# Interface mutations in a minibinder designed against RimM

The target is the ribosome maturation factor RimM from *Corynebacterium efficiens*. The modelled binding site covers several strands and their neighbouring loops, with a mixture of hydrophobic and acidic side chains, and extends to the target's C-terminal tail.

Target sequence: MTTELQIGRVIKSHGIRGEVVVEVTTDDPDIRYAPGEVLHGRQTGREHTLTIDTARAHQGRLLIKFEEIPDRTAADSLRGTRFFAPPLEREDDEEGFYDHELEGLRIIHDGADIGVVTGVMHGPAGEILEVELTSGKEVLIPFVHAIVPEVDLEAGTATITPPDGLLDL

Starting binder sequence: SEIRIWDEDIPKSRLFYAAFYKIVEYGKEFKNGKISEKEYYERTNKMVDNMDVTEEEKQDYYRIIDRVLEIAKKNQ

Predicted complex (target, then binder):
């Protein structure tokens, strides 16, 4: 079973030499977008295998030249492509969490176990936890510090402080 | 679907919070019989269509809109 993480997406073309602007959705862009890395991309009904030639910082995003993409027309065709990669091997004290580390965590609210993370979905500003409550109902919890102030992988728990009404869906 | 981001771009997160909360509120209105499924989609799609976000971000919002309604139906 292969787990894949979304590491970015193509926003638009840049210039005439086939460069694209990529919004980064990984904590490890220096590893993921290193020259020579091969990215797997998915776009509505199409798949791409693209090799990084160069990648550089550009106005809070990455400007990437792929070996396979020679000009603006080809780069324009990539708009909306999302890139995926397998999880990296990590030390326990590294930054953040993989989606697969979050699945199965028990949700603690006001000191009580109220449910379990059953999945993670991508949102426009970050990840959203899919949670099944002990009642059998489902809810969505944005994975941000204001709502999820604590994650304890050793205990297998995530503590939430949701705004009123979020759990009532 | 596999990003482990716990920190967020604060301006981007504030836009998302406002939109996400409103989508959830529309989902609750549907669950409680105050609006139809058609009205749910009309209101949520109109909101997203008017947002100053990328086309790819709009697709993320449309997916969230679908998921919220699916959950609202299940939780009825």
């Amino acid at each position: 079973m292969t787990t894949e993480l979304q590491i970015g997406r193509v926003i638009k073309s840049h210039g005439i030499r086939g460069e694209v602007v990529v919004e980064v959705t990984t904590d490890d862009p220096d590893i993921r977008y290193a020259p020579g890395e091969v990215l797997h991309g998915r776009q509505t009904g199409r798949e791409h295998t693209l090799t990084i030639d160069t990648a550089r910082a550009h106005q809070g995003r990455l400007l990437i030249k792929f070996e396979e993409i020679p000009d603006r027309t080809a780069a324009d065709s990539l708009r909306g492509t999302r890139f995926f990669a397998p999880p990296l091997e990590r030390e326990d004290d590294e930054e953040g969490f993989y989606d697969h580390e979050l699945e199965g965590l028990r949700i603690i609210h006001d000191g009580a176990d109220i449910g379990v993370v059953t999945g993670v979905m991508h949102g426009p500003a970050g990840e959203i936890l899919e949670v099944e409550l002990t009642s059998g109902k489902e809810v969505l919890i944005p994975f941000v510090h204001a709502i999820v102030p604590e994650v304890d992988l050793e205990a297998g728990t995530a503590t939430i402080t949701p705004p009123d009404g979020l759990l009532d869906l | 679907s596999e990003i482990r981001i716990w920190d967020e771009d604060i301006p981007k997160s504030r836009l998302f919070y406002a939109a996400f909360y409103k989508i959830v509120e529309y989902g609750k209105e549907f669950k409680n019989g105050k609006i139809s499924e058609k009205e749910y989609y009309e209101r949520t799609n109109k909101m997203v269509d008017n947002m100053d976000v990328t086309e790819e971000e709009k697709q993320d919002y449309y997916r969230i809109i679908d998921r919220v309604l699916e959950i609202a139906k299940k939780n009825q």

The 76-residue binder meets this site with its N-terminal loop and helices 1 and 3. Every structure and outcome described here is computed, not measured. Each trial is made on the best design so far, called the template, and is compared with it.

## Trial 1: V68L

V68L is predicted to be harmless. In helix 3, V68 rests against target L169, and the longer leucine keeps that contact while also reaching target L140. Binder A72 now touches target L169 too. The added packing brings no clear advantage, and the starting design remains the template.

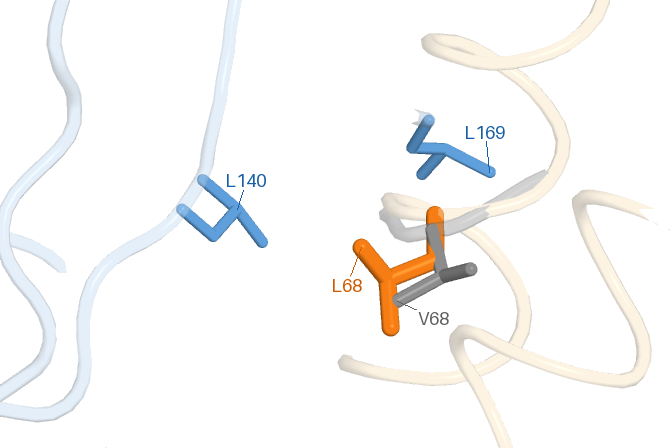
V68L beside target L140 and L169 (blue), with the old side chain in gray, the new one in orange and the old binder laid onto the new pose. Here and below, any dashes link polar atoms that lie close in one sampled model; the text goes by what most predictions agree on, which may be fewer bonds.

## Trial 2: R67W

R67W is predicted to be harmful and is discarded. R67, in helix 3, lies across target M121 and L140 and forms salt bridges with target E130 and E138. Tryptophan keeps the hydrophobic contacts and touches E130, but cannot pair with a negative charge. The pose shifts, bringing new contacts at the binder's N-terminus that apparently do not make up for the lost salt bridges.

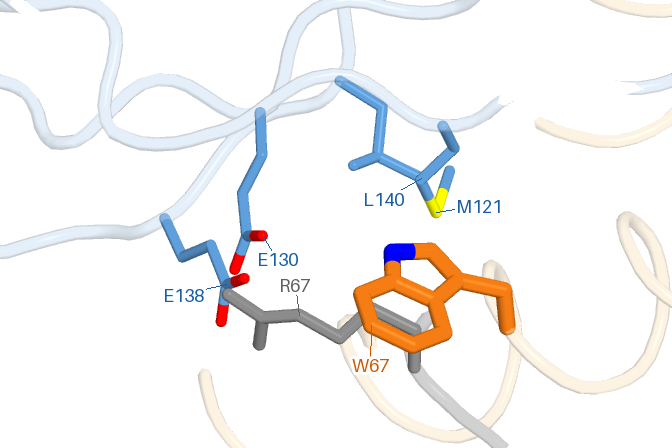
R67W with target M121, E130, E138 and L140.

## Trial 3: W6A

W6A is predicted to be helpful, and this variant becomes the template. In the N-terminal loop, W6 contacts target F97, F143 to H145 and P149 to V151, and hydrogen-bonds to the backbone of V148. Alanine gives up most of this packing, keeping target V144, and forms backbone-to-backbone hydrogen bonds with target F143 and H145. Nearby, binder I3 gains a backbone pairing with target F97 and a contact with L102, while binder E2 meets target G96. The small side chain probably lets the loop lie close enough to pair its main chain with the target's.

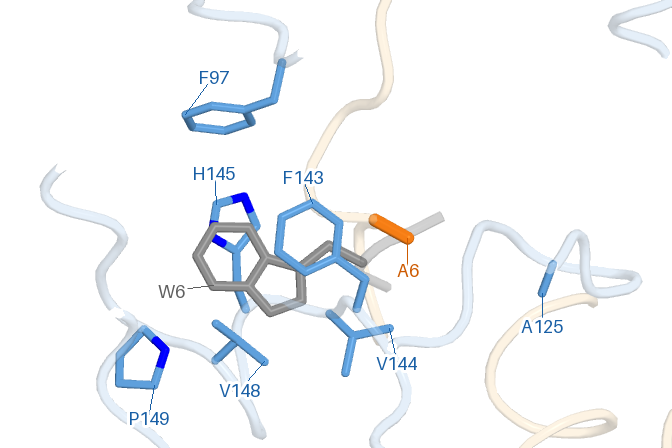
W6A among target residues including F97, F143, V144, H145 and V148.

## Trial 4: K12A

The prediction for K12A is that it is harmless. K12, in helix 1, hydrogen-bonds to the backbone of target P124 and leans on A125, whereas alanine only grazes target D30 and A125. The lysine's hydrogen bond therefore appears dispensable. The template is unchanged.

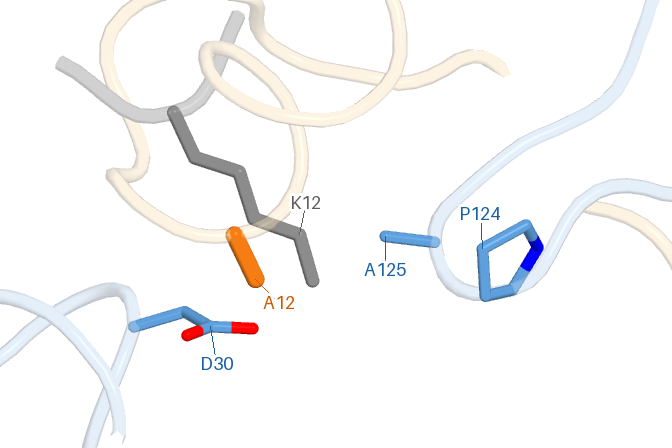
K12A with target D30, P124 and A125.

## Trial 5: K28I

K28I is also predicted to be harmless and is not carried forward. Isoleucine loses the lysine's hydrogen bond to the backbone of target G165 but still sits against target D168 and L169. That packing may be enough where helix 1 meets the target's tail.

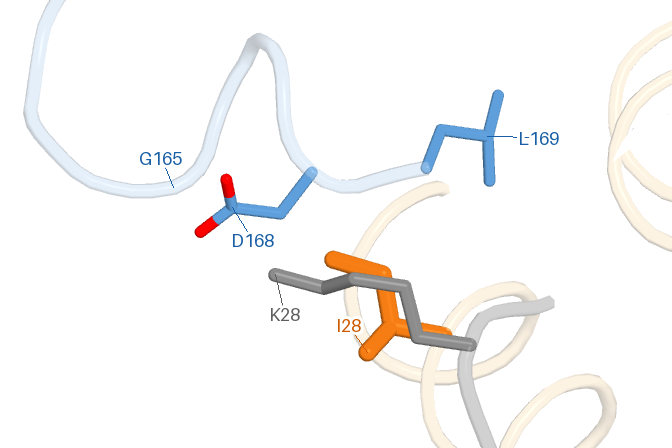
K28I beside target G165, D168 and L169.

## Trial 6: I5P

I5P is modelled as harmless, leaving the template as it is. Proline retains the isoleucine's contacts with target F143, V144 and H145 and loses the one with F97. Because proline restricts the backbone, its tolerance suggests that the loop can accommodate a more rigid residue here.

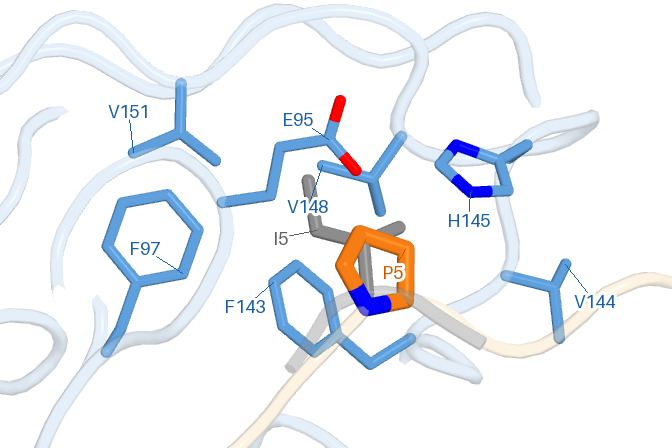
I5P among target residues including F97, F143, V144 and H145.

## Trial 7: K12A+F20H

Together, K12A+F20H are predicted to be harmless, and neither is kept. A12 again loses the hydrogen bond to target P124. In helix 1, F20 lies against target L140, P142 and L166, while histidine contacts target I128 and L140. A smaller, more polar ring seems able to serve at this hydrophobic patch.

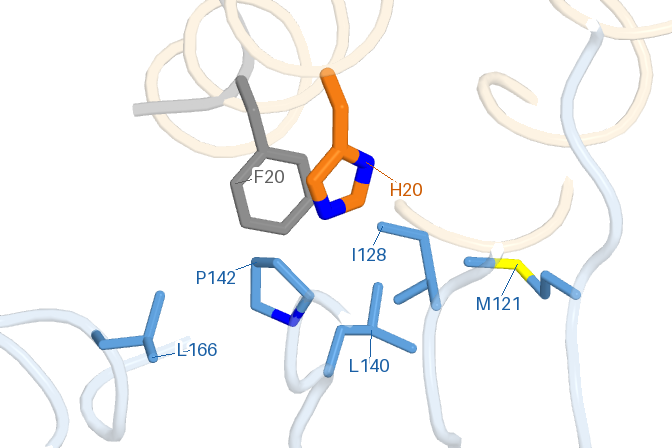
F20H with target M121, I128, L140, P142 and L166.

## Trial 8: I5K

I5K is predicted to be harmless. Lysine stays against target F143, V144 and H145, loses F97, and hydrogen-bonds to the backbone of V148 and P149. Meanwhile binder A6 loses its contact with target V144 and its backbone pairing with H145. The gains and losses may cancel, and the template keeps I5.

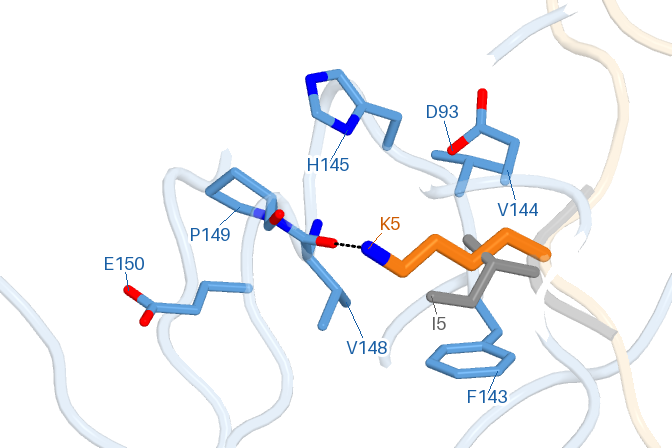
I5K near target F143 to H145, V148 and P149, with the old binder laid onto the new pose.

## Trial 9: I71R

A harmful effect is predicted for I71R, so it is set aside. I71, in helix 3, fits against target E138, L140 and L169. Arginine still touches E138 and L140 and adds salt bridges with target E130 and E138, but it loses L169. Those glutamates already pair with binder R67 in the template, so another positive charge may be worth less than the hydrophobic contact it replaces.

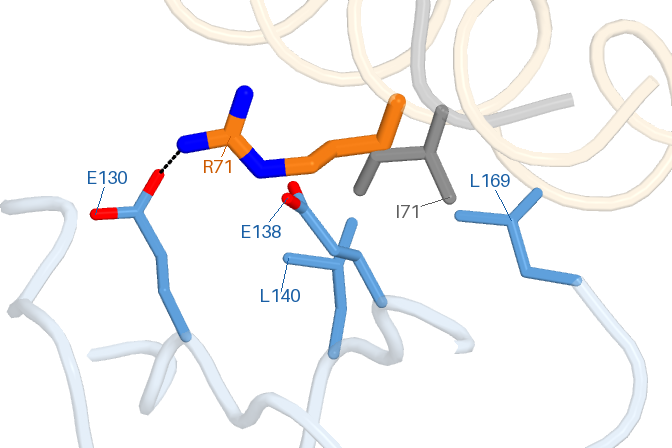
I71R with target E130, E138, L140 and L169.

## Trial 10: D60N

D60N is predicted to be harmless, and the template stands. D60, in helix 3, touches target G123 and P124, and the similarly sized asparagine keeps only P124. The aspartate has no salt bridge to the target, which may be why its charge is not missed.

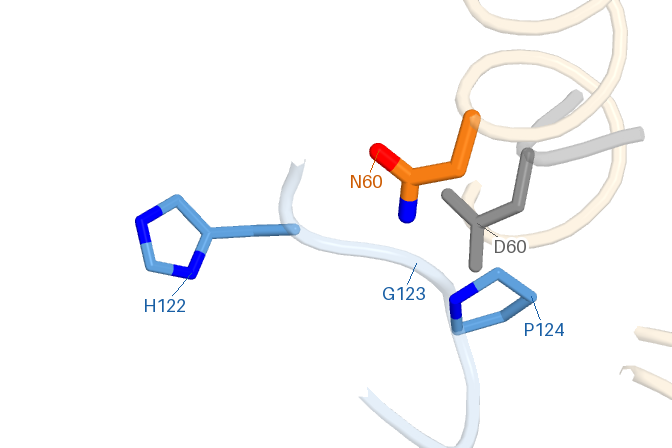
D60N beside target H122, G123 and P124.

## Trial 11: R4K+E57W

The pair R4K+E57W is computed to be harmless and is not adopted. Binder R4 sits near the like charge of target R90, whereas lysine only brushes target E94, G96, E127 and F143. In helix 3, tryptophan touches target P124 just as E57 does, finding no further partner despite its size.

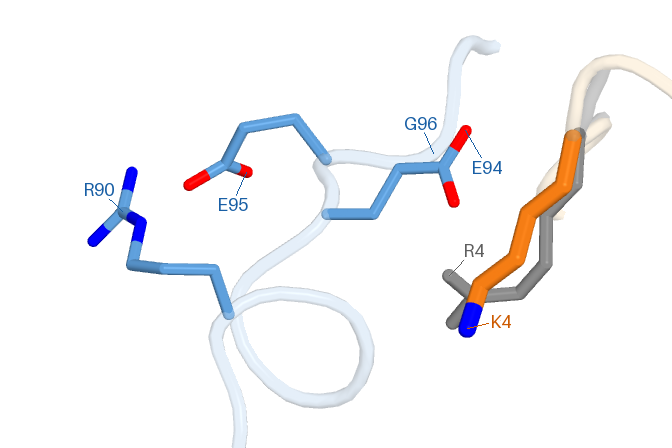
R4K with target R90, E94, E95 and G96.

## Trial 12: E57V

E57V is likewise predicted to be harmless. The glutamate rests on target P124, which the shorter valine hardly reaches. Taken with the previous trial, this suggests that the contact contributes little. The template retains E57.

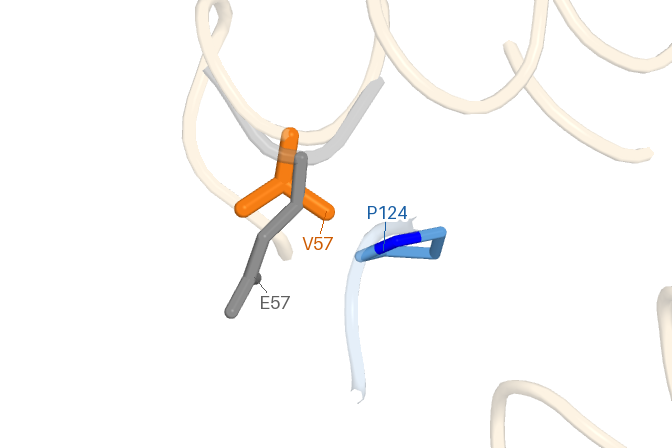
E57V beside target P124.

## Trial 13: E57K+R67E

E57K+R67E is predicted to be harmful, and both mutations are dropped. K57 keeps the contact with target P124 and adds a salt bridge to target D28. E67 still touches target M121, but loses L140 and places a negative charge beside E130 and E138, the arginine's former partners. This repulsion is the likelier cause, in keeping with R67W, although neither mutation is tested alone.

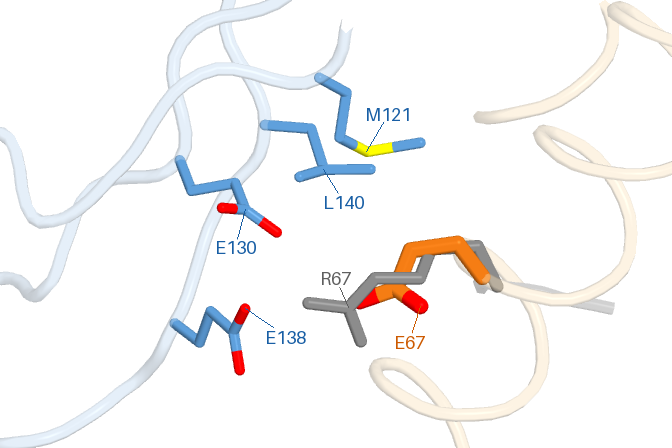
R67E with target M121, E130, E138 and L140.

## Trial 14: E2K+Y17L

E2K+Y17L is predicted to be helpful, and both mutations join W6A in the template. K2 keeps the glutamate's contacts with target G96 and Y98 and adds F97. Its positive charge may also suit this acidic stretch of the target, which includes E94 and D99. In helix 1, Y17 touches target V144, while the more compact leucine reaches P142 as well. Elsewhere, binder Y21 gains a contact with target I147, and binder I5 a backbone hydrogen bond with target H145. The benefit cannot be assigned to either mutation individually.

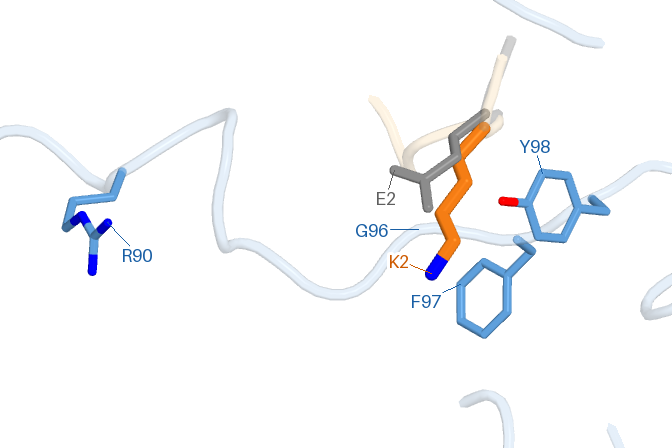
E2K with target R90, G96, F97 and Y98.

## Trial 15: A6G+Y21F

A6G+Y21F is predicted to be harmless and leaves the template unchanged. Glycine preserves the backbone pairing with target F143 and H145, supporting the idea that position 6 works through its main chain. Phenylalanine, like Y21, lies against target I147, P163 and L166, so the tyrosine's hydroxyl appears unnecessary.

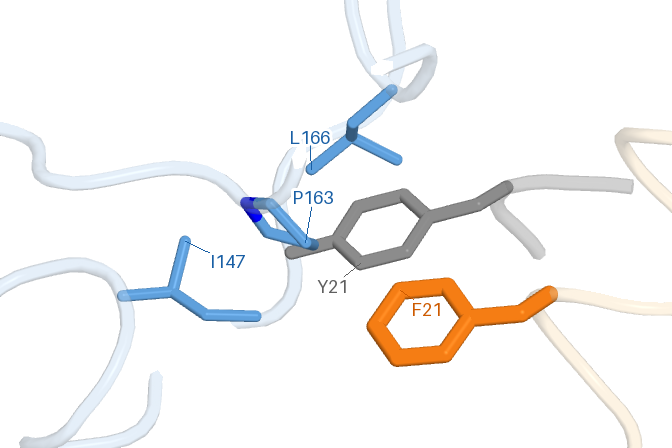
Y21F beside target I147, P163 and L166.

## Trial 16: K12L+E25H

In the prediction, K12L+E25H is harmless, and neither mutation is retained. Leucine stays against target A125 but loses the lysine's hydrogen bond to P124, a loss already tolerated with alanine. Binder position 25 makes no consistent contact with the target as either glutamate or histidine.

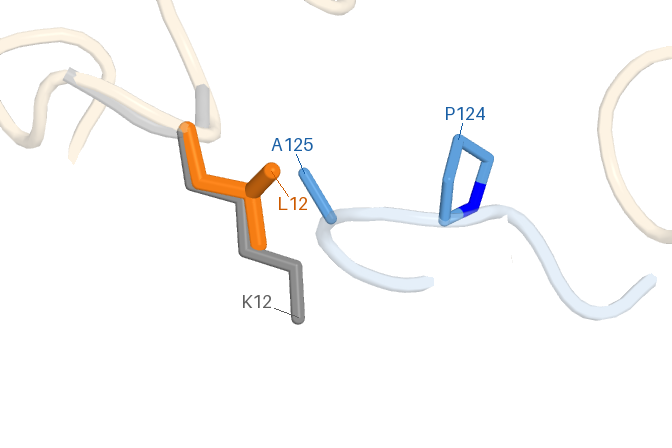
K12L with target P124 and A125.

## Final design

The best design of the series carries E2K+W6A+Y17L. It ranks far above the starting design in the predictions, and its interface is modelled with confidence.

Final binder sequence: SKIRIADEDIPKSRLFLAAFYKIVEYGKEFKNGKISEKEYYERTNKMVDNMDVTEEEKQDYYRIIDRVLEIAKKNQ

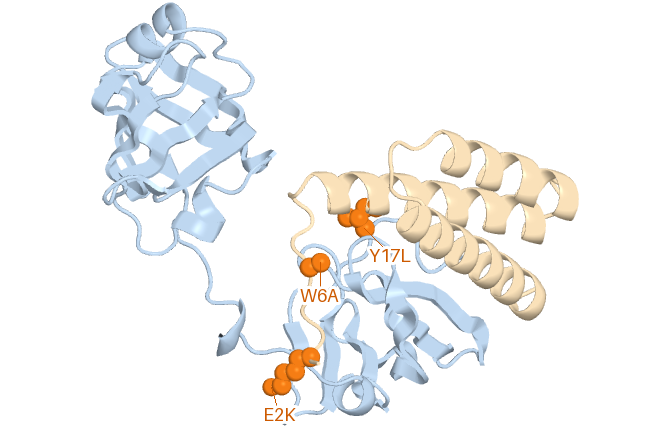
The final complex, with the target in pale blue, the binder in pale orange and the side chains that differ from the start as orange spheres.

## What the predictions favor against RimM

The predictions favor an N-terminal loop that pairs its backbone with the target's, through binder I3 at target F97 and binder position 6 at target F143 and H145. Position 6 is best kept small: alanine outranks tryptophan despite touching less of the target, and glycine is tolerated alongside Y21F. Position 5 accepts isoleucine, proline or lysine. Lysine at position 2 and leucine at position 17 are favored as a pair.

In helix 1, binder F16, L17, F20 and Y21 cover a hydrophobic surface that includes target I128, L140, P142, I147 and L166. The alternative rings tried at positions 20 and 21 are tolerated. Binder positions 12, 28, 57, 60 and 68 also accept substitutions, with no clear gain. Binder F16, V24, K31, I64 and N75 contact the target but are never varied, so their requirements are untested.

In helix 3, the predictions favor arginine at position 67, facing target E130 and E138, and a hydrophobic side chain such as isoleucine at position 71, against target L140 and L169. They argue against removing or reversing the charge at 67, trading the packing at 71 for further salt bridges, or placing a residue as bulky as tryptophan at position 6.